# Antibody Fv variants against a DUF5133 domain-containing protein

Target, a DUF5133 domain-containing protein from Actinomycetes: MLVPDPKVVRQLLTRYATLRIAHAEKETPRTAQDLAEVGNALCALMGVTCVHEAIAAADEVLLAAGRRTGTAAGGERDLPLAV

Starting Fv, numbered sequentially along each chain: VH: QVQLVQSGAEVKKPGASVKVSCKASGYTFTKYFMNWMRQAPGQGLEWMGWIMVRYNYSTYADKFQGRVTFTLDTSISTAYMELSRLRSDDTAVYYCARQMNSGSAALDYWGQGTLVTVSS VL: DVVMTQSPLSLPVTLGQPASISCRSSQSLLSSEGKNGLHWYLQKPGQSPQLLIYLASNRFSGVPDRFSGSGSGTDFTLKISRVEAEDVGVYYCMQSLKQPPTFGQGTKLEIK

This is the structural model for those sequences.
């Protein structure tokens, strides 16, 4: 079993969120491709084929990591979901 | 004109390591995963793993975990696969292949293959 | 791991005749979004594999329309409506729904 590194999970989720905002502000072929690319990466990392499932699974990894590292700097912000 | 060009054939002794290169051209290297497969003589295809190029994050098939390492040199659009502690049953043609980023995960373009022969 | 089983393993065909290759998976390849993570490749003699069909039924760019893919779940078929000399080689199915991706054993198509 391959457990995703929380740092990589956070990196991909952050990039996904950023690109969703950029694409919503101005739909271009470049932003569409970049969004698809990070969506594919999230799905591959989490072992699923649907972006919504990948996001839910990634959030669970970050929640579990926050519990293990509960004293990390900025710990109150270890729940990145706001959708 | 997507093209993947691999390094040349190698002959190795058991216990050695081999490093195969895969130079990409005709597309933006960081936007696609690179996959590695091998094919023993007269046998089928076996998946060894992939690397998410943009994130330099590798996933290895269980069989190769601990013996294989994927690395990158993005300045020259090149992926590398290194297999250590070689055995005679590692004799195979090794392939790199690009993964489609359209959500299909199909392997749309393949390198020409690199024959690695391991003999005592 | 998902086991992919191809049949037949050897397929002699007369030029101009149809050919059919079967691929079965040990688990359903149908995703929650209704897509089958099943792909077909041809490895011509002395060459690396090339993509023919992705997601069970979509022809890759440049692939002749005599190639078609069908099936869903666990049973998939690649059909060649009229075999040409350039179709000789080994055909592989591959699943990409479950990690790790896995290949069938291959089907060697030959002109008799």
């Amino acid at each position: 079993m391959l457990v995703p590194d929380p740092k990589v999970v956070r990196q991909l989720l952050t990039r996904y969120a950023t690109l969703r905002i950029a694409h919503a502000e101005k739909e271009t072929p470049r932003t569409a491709q970049d969004l698809a690319e990070v969506g594919n990466a999230l799905c591959a990392l989490m072992g699923v084929t649907c972006v919504h499932e990948a996001i839910a699974a990634a959030d669970e990894v970050l929640l579990a990591a926050g519990r293990r590292t509960g004293t990390a700097a900025g710990g109150e912000r270890d729940l990145p979901l706001a959708v | 004109q997507v093209q993947l060009v691999q390094s040349g054939a190698e002959v190795k002794k058991p216990g050695a390591s081999v490093k195969v290169s895969c130079k990409a051209s005709g597309y933006t290297f960081t936007k696609y995963f690179m996959n590695w497969m091998r094919q023993a003589p007269g046998q089928g295809l076996e998946w060894m793993g992939w690397i998410m190029v943009r994130y330099n994050y590798s996933t290895y098939a269980d069989k190769f975990q601990g013996r294989v390492t994927f690395t990158l040199d993005t300045s020259i659009s090149t992926a590398y696969m290194e297999l250590s502690r070689l055995r005679s049953d590692d004799t195979a043609v090794y392939y790199c292949a690009r993964q489609m980023n359209s959500g299909s995960a199909a392997l749309d373009y393949w390198g020409q293959g690199t024959l690695v022969t391991v003999s005592s | 791991d998902v086991v992919m089983t191809q049949s037949p393993l050897s397929l002699p065909v007369t030029l101009g005749q149809p050919a059919s290759i079967s691929c079965r998976s040990s688990q359903s390849l149908l995703s929650s979004e209704g897509k089958n993570g099943l792909h077909w490749y041809l490895q011509k003699p002395g060459q690396s594999p090339q993509l023919l069909i992705y997601l069970a039924s979509n022809r890759f760019s440049g692939v002749p329309d005599r190639f078609s893919g069908s099936g869903s779940g666990t049973d998939f078929t690649l059909k060649i409506s009229r075999v040409e000399a350039e179709d000789v080689g080994v055909y592989y199915c591959m699943q990409s729904l479950k990690q790790p991706p896995t290949f069938g054993q291959g089907t060697k198509l030959e002109i008799k």

All structures and binding outcomes here were predicted computationally, with candidates judged by a modelled interface score rather than by experiment.

## CDR-H3 and CDR-L1

The first candidate combined heavy-chain S102D with light-chain E33D. Ser102 had grazed target Asn40, and Glu33 had rested against target Cys50. The pair was predicted to destabilize the complex relative to the starting design, which remained the incumbent. No reliable pose emerged, but the shorter acid may have failed to reach Cys50, or the added charge may have suited CDR-H3 poorly.

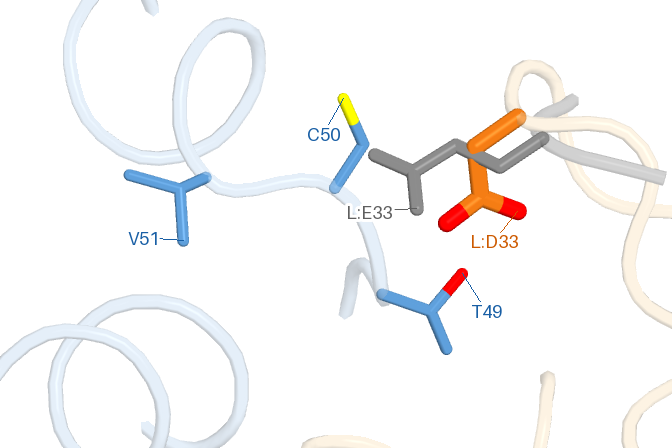
Light-chain E33D near target Thr49 and Cys50, with the old side chain gray, the new one orange and target residues blue. In every panel, a dashed line is a polar contact in that particular model; the text counts only contacts that most of the models share.

Light-chain S31I replaced a serine in marginal contact with target Thr49. It was inferior by the score. Its placement was uncertain, though a branched hydrocarbon plausibly fitted badly beside the threonine hydroxyl.

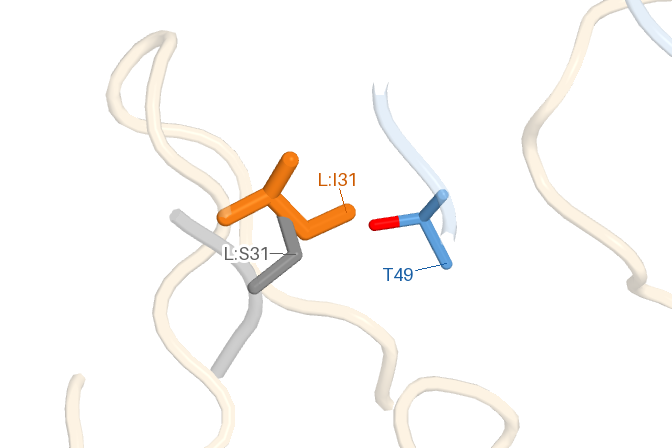
Light-chain S31I beside target Thr49.

## CDR-H2 and the target helices

Heavy-chain W50I exchanged the tryptophan lying against target Ala44. The swap was predicted to destabilize the complex greatly, and its geometry was unresolved. Isoleucine probably could not cover the small alanine as the broad indole ring had.

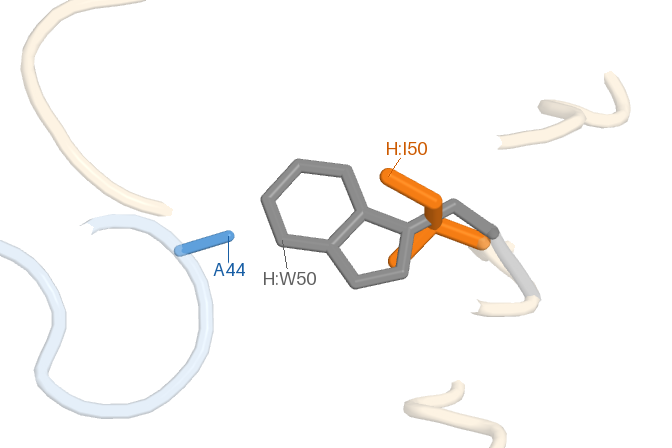
Heavy-chain W50I near target Ala44, overlaid on the incumbent's pose.

In heavy-chain Y55N/S102F, the tyrosine had contacted target Gln11, Leu12, Arg15 and Ala41 and hydrogen-bonded to Arg15, while the serine had brushed Asn40. This candidate was far inferior by the score and lacked a dependable pose. Lost aromatic packing or new bulk in CDR-H3 could have been responsible.

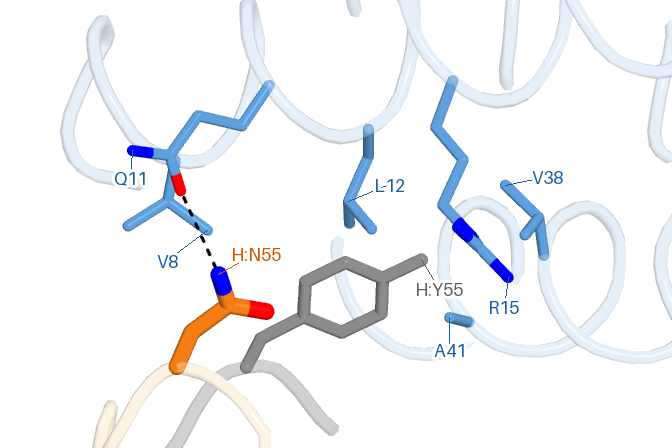
Heavy-chain Y55N among target Gln11, Leu12, Arg15 and Ala41.

Heavy-chain R54N/Y55N changed the same tyrosine along with Arg54, which had formed a salt bridge to target Glu37 and lain against target Arg15 despite their like charges. Strong destabilization was predicted. New contacts could not be assigned, but two short amides would likely give up both the ion pair and much of the packing.

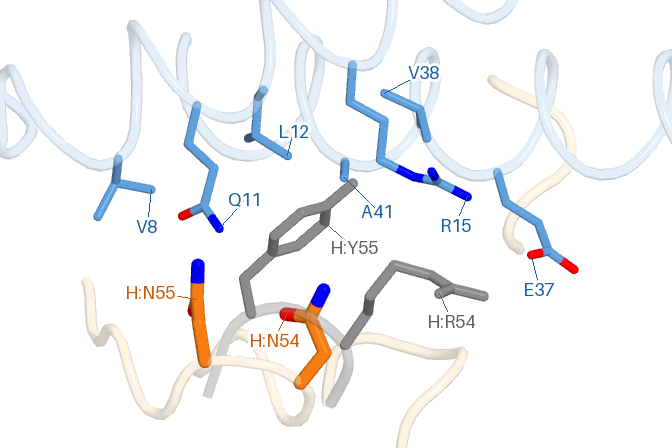
Heavy-chain R54N/Y55N facing target Leu12, Arg15 and Glu37.

Heavy-chain Y57E/G103E altered a tyrosine seated on target Val8 and Leu45 and a glycine that skimmed Asn40. By the score it was much inferior, with no trustworthy structure. A carboxylate is a poor partner for aliphatic side chains, although losing glycine's flexibility may also have mattered.

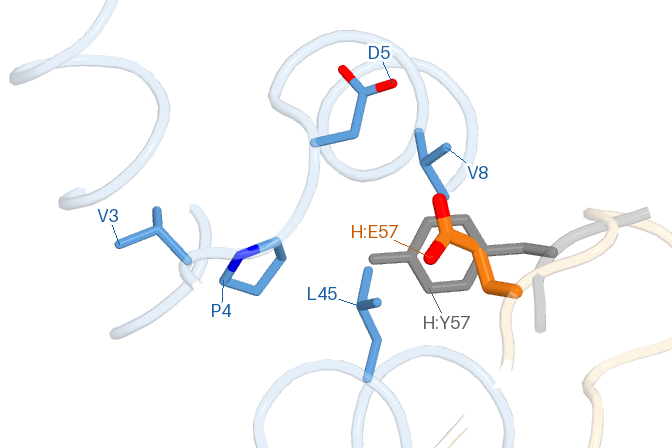
Heavy-chain Y57E near target Val8 and Leu45.

## Loops around target Ala44 and Cys50

Light-chain Q99Y replaced the CDR-L3 glutamine that hydrogen-bonded to the backbone of target Ala44. It was predicted to destabilize the complex severely. The pose was unsettled, but a rigid ring presumably could not reproduce the amide's bonding geometry.

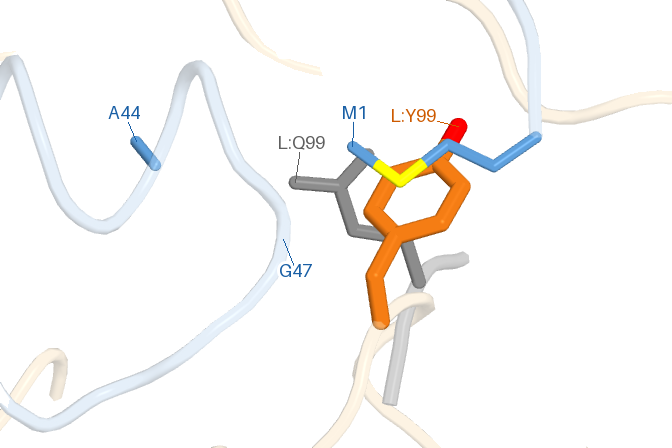
Light-chain Q99Y with target Met1, Ala44 and Gly47.

Light-chain S31Y returned to the serine at the edge of target Thr49. The candidate was far inferior by the score and could not be placed with confidence. That it fared worse than isoleucine suggested limited room at this position.

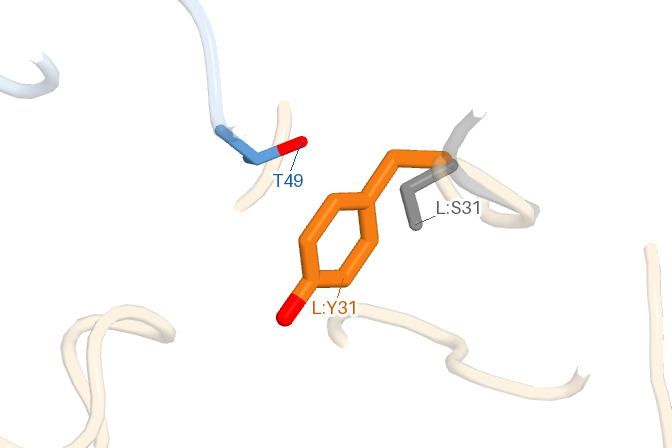
Light-chain S31Y beside target Thr49, overlaid on the incumbent's pose.

Heavy-chain F33H/Y57E exchanged two aromatics: Phe33 of CDR-H1, which had covered target Ala41 and Ala44, and Tyr57, which had covered Val8 and Leu45. A large destabilization was predicted, without a clear binding mode. Both swaps added polarity opposite nonpolar surface, a likely cost.

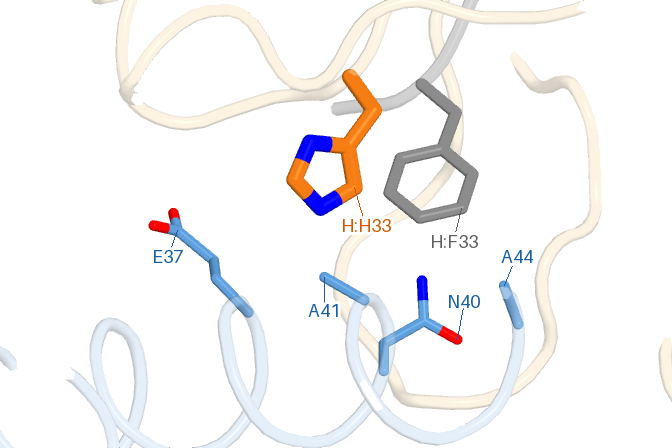
Heavy-chain F33H opposite target Asn40, Ala41 and Ala44.

Heavy-chain S102D was next paired with light-chain E33N, at the positions that had met target Asn40 and Cys50, respectively. The result was far inferior by the score, and its contacts were indeterminate. Since the version with E33D had lost less, negative charge at light-chain position 33 may have been useful.

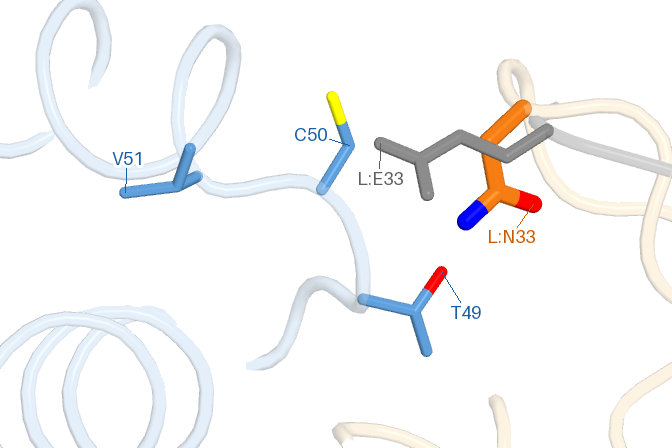
Light-chain E33N near target Thr49, Cys50 and Val51.

Heavy-chain R54K/S102T changed the arginine paired with target Glu37 and the serine next to Asn40. Although chemically conservative, it was predicted to destabilize the complex markedly. No firm pose was available to explain this; arginine's reach may have been needed, or threonine's branch may have crowded the loop.

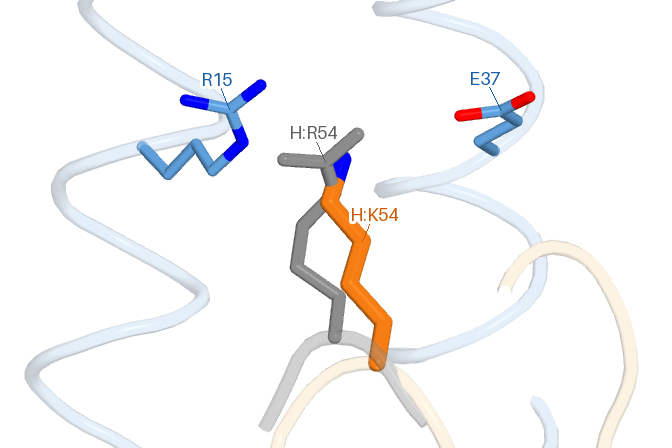
Heavy-chain R54K with target Arg15 and Glu37.

Heavy-chain F33D/W50M replaced both rings that had met target Ala44, one of which also touched Ala41. It proved far inferior by the score and gave no credible arrangement. An acid facing alanines and the loss of the indole's flat surface were both plausible causes.

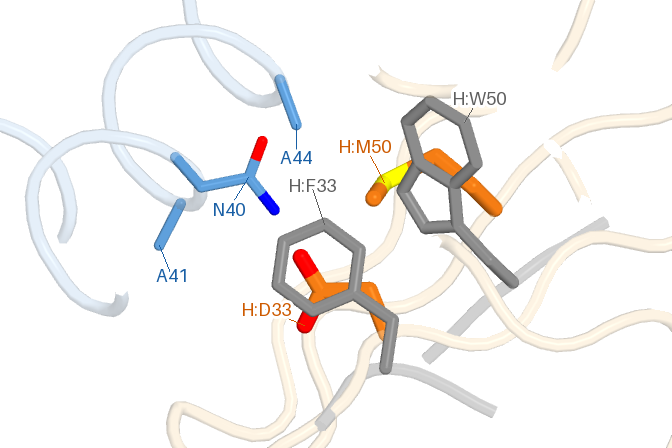
Heavy-chain F33D/W50M around target Asn40, Ala41 and Ala44.

## Loops facing target Thr49 and Arg15

Light-chain S31M put a flexible thioether where serine had lightly touched target Thr49. The swap was predicted to destabilize the complex. Its contacts remained uncertain, but like isoleucine and tyrosine, methionine may have been too large or too hydrophobic.

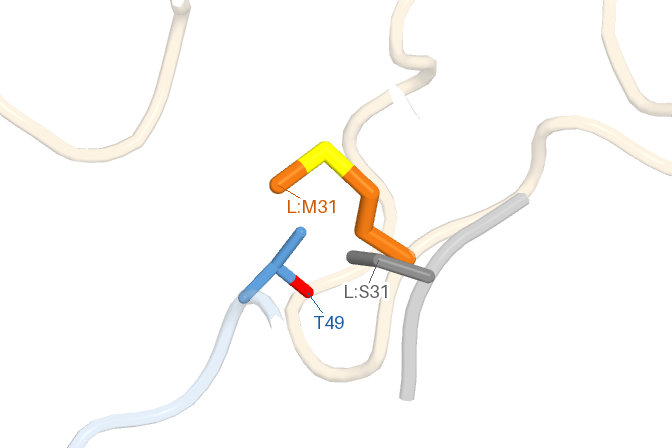
Light-chain S31M beside target Thr49, overlaid on the incumbent's pose.

Heavy-chain R54Y came with light-chain E33D; the arginine had engaged target Arg15 and Glu37, and the glutamate had engaged Cys50. This candidate was inferior by the score, with an ill-defined pose. Any relief of repulsion from Arg15 apparently did not offset losing the salt bridge and shortening the light-chain acid.

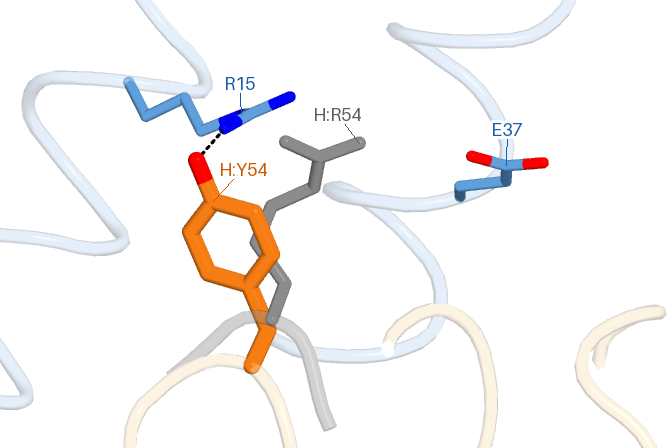
Heavy-chain R54Y with target Arg15 and Glu37.

Heavy-chain M100V in CDR-H3 and light-chain G37F in CDR-L1 changed two residues with no persistent target contact. Together they were predicted to stabilize the complex, and the candidate became the incumbent. Phe37 packed against target Thr49 and Val100 just reached Asn40, while heavy-chain Lys31 lost its salt bridge to target Asp34. The ring may have filled an empty space, although neither swap was tested alone.

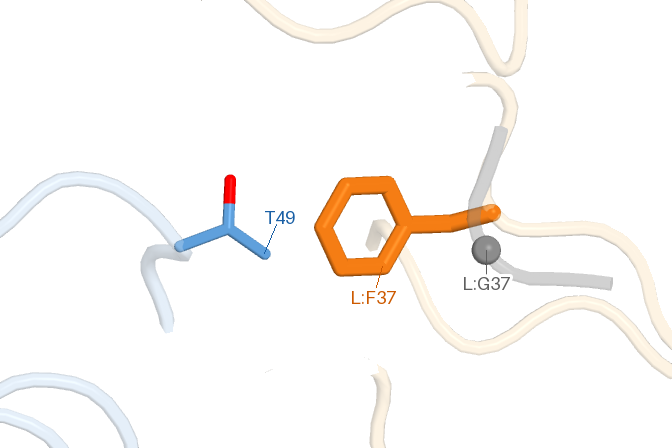
Light-chain G37F beside target Thr49.

On that background, light-chain S31N replaced the serine that still only grazed target Thr49. It was superior by the score and was carried forward. Asn31 hydrogen-bonded to Thr49, suggesting that a compact polar group suited this site, though the other swaps here had been made without Phe37. In the heavy chain, Lys31 regained its bridge to target Asp34, Phe33 met Asn40, and Tyr55 hydrogen-bonded to Glu37.

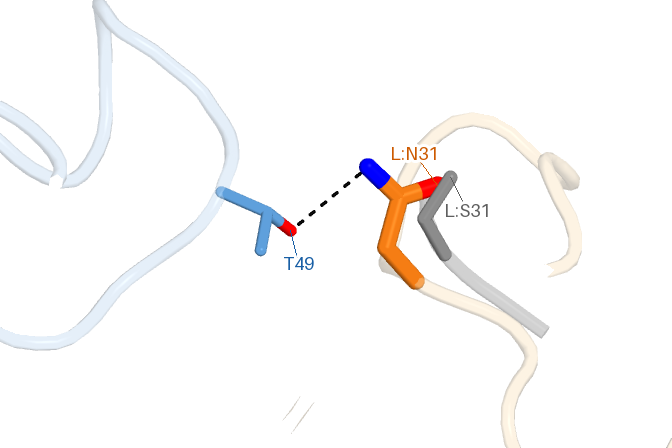
Light-chain S31N beside target Thr49.

## Loops near target Asp34, Glu37 and Glu53

Heavy-chain K31R/F33I altered CDR-H1, where Lys31 had bonded to target Gln33 and Asp34, and Phe33 had lain over Asn40, Ala41 and Ala44. The pair was predicted to stabilize the complex and gave the next incumbent. Arg31 formed salt bridges to both Asp34 and Glu37 and packed along Gln33 and Glu37, whereas Ile33 made only faint contact. Heavy-chain Arg54 and Asn101 gained packing on target Glu37, the latter also on Ala36. Heavy-chain Met52 lost contact with Ala44, and Tyr55 lost its Arg15 packing and Glu37 bond. Fuller engagement of the acidic patch probably outweighed these losses and Arg31's closeness to target Arg30, but the two swaps were not separated.

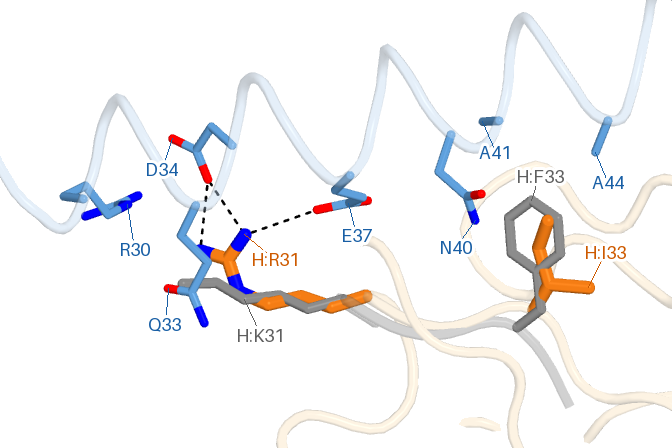
Heavy-chain K31R/F33I along target Arg30, Gln33, Asp34, Glu37 and Ala41.

Heavy-chain Y55R was combined with light-chain S32R. Tyr55 had touched target Leu12 and hydrogen-bonded to Arg15, and Ser32 had hydrogen-bonded to Glu53. The candidate was about equal by the score, so the incumbent stayed. Arg55 kept the Leu12 contact and bonded to Gln11, while Arg32 formed a salt bridge with Glu53. Heavy-chain Trp50 gained contact with target Leu45 and Tyr57 with Asp5, but Met52 left Leu45 and Arg54 left Arg15. The gains and losses may have cancelled.

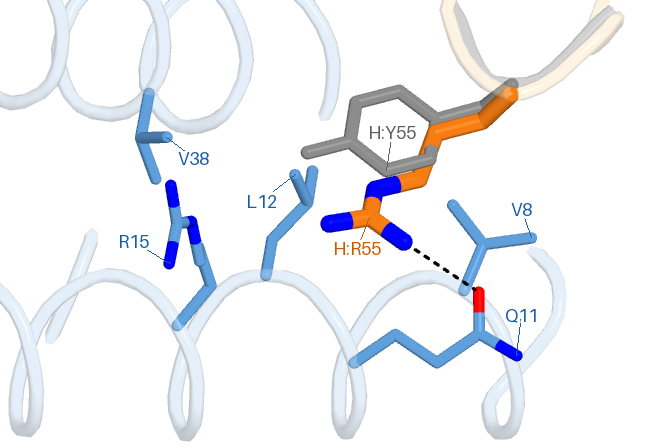
Heavy-chain Y55R among target Gln11, Leu12 and Arg15.

## The whole interface

The best design carried heavy-chain K31R/F33I/M100V and light-chain S31N/G37F. It was far superior to the start by the score, and its interface was modelled with confidence.

Final Fv: VH: QVQLVQSGAEVKKPGASVKVSCKASGYTFTRYIMNWMRQAPGQGLEWMGWIMVRYNYSTYADKFQGRVTFTLDTSISTAYMELSRLRSDDTAVYYCARQVNSGSAALDYWGQGTLVTVSS VL: DVVMTQSPLSLPVTLGQPASISCRSSQSLLNSEGKNFLHWYLQKPGQSPQLLIYLASNRFSGVPDRFSGSGSGTDFTLKISRVEAEDVGVYYCMQSLKQPPTFGQGTKLEIK

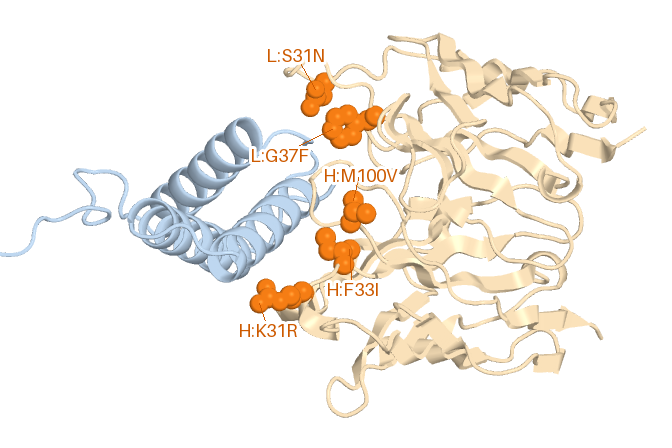
The final complex, with the target pale blue, the binder pale orange and side chains that differ from the start as orange spheres.

The predictions favored large, mostly nonpolar side chains at heavy-chain Trp50, Met52 and Tyr57, covering target Val8, Leu12, Ala41, Ala44 and Leu45. Heavy-chain position 55 appeared to need enough length to reach Leu12, as tyrosine and arginine did, while position 33 accepted phenylalanine or isoleucine. Heavy-chain arginines at 31 and 54 complemented the acidic patch of target Asp34 and Glu37, and Asn101 and the Val100 backbone hydrogen-bonded to target Asn40. In the light chain, the favored arrangement surrounded target Thr49 with a small hydrogen-bonding Asn31 and nonpolar Phe37 and Leu97, with Ser32 meeting Glu53 and Glu33 meeting Cys50.

Single swaps argued against bulky hydrophobic residues at light-chain 31, tyrosine at light-chain 99 and isoleucine at heavy-chain 50. Less certainly, because the swaps came in pairs, the predictions disfavored short polar or acidic groups facing the nonpolar helical surface, and replacement of heavy-chain Arg54, heavy-chain Ser102 or light-chain Glu33.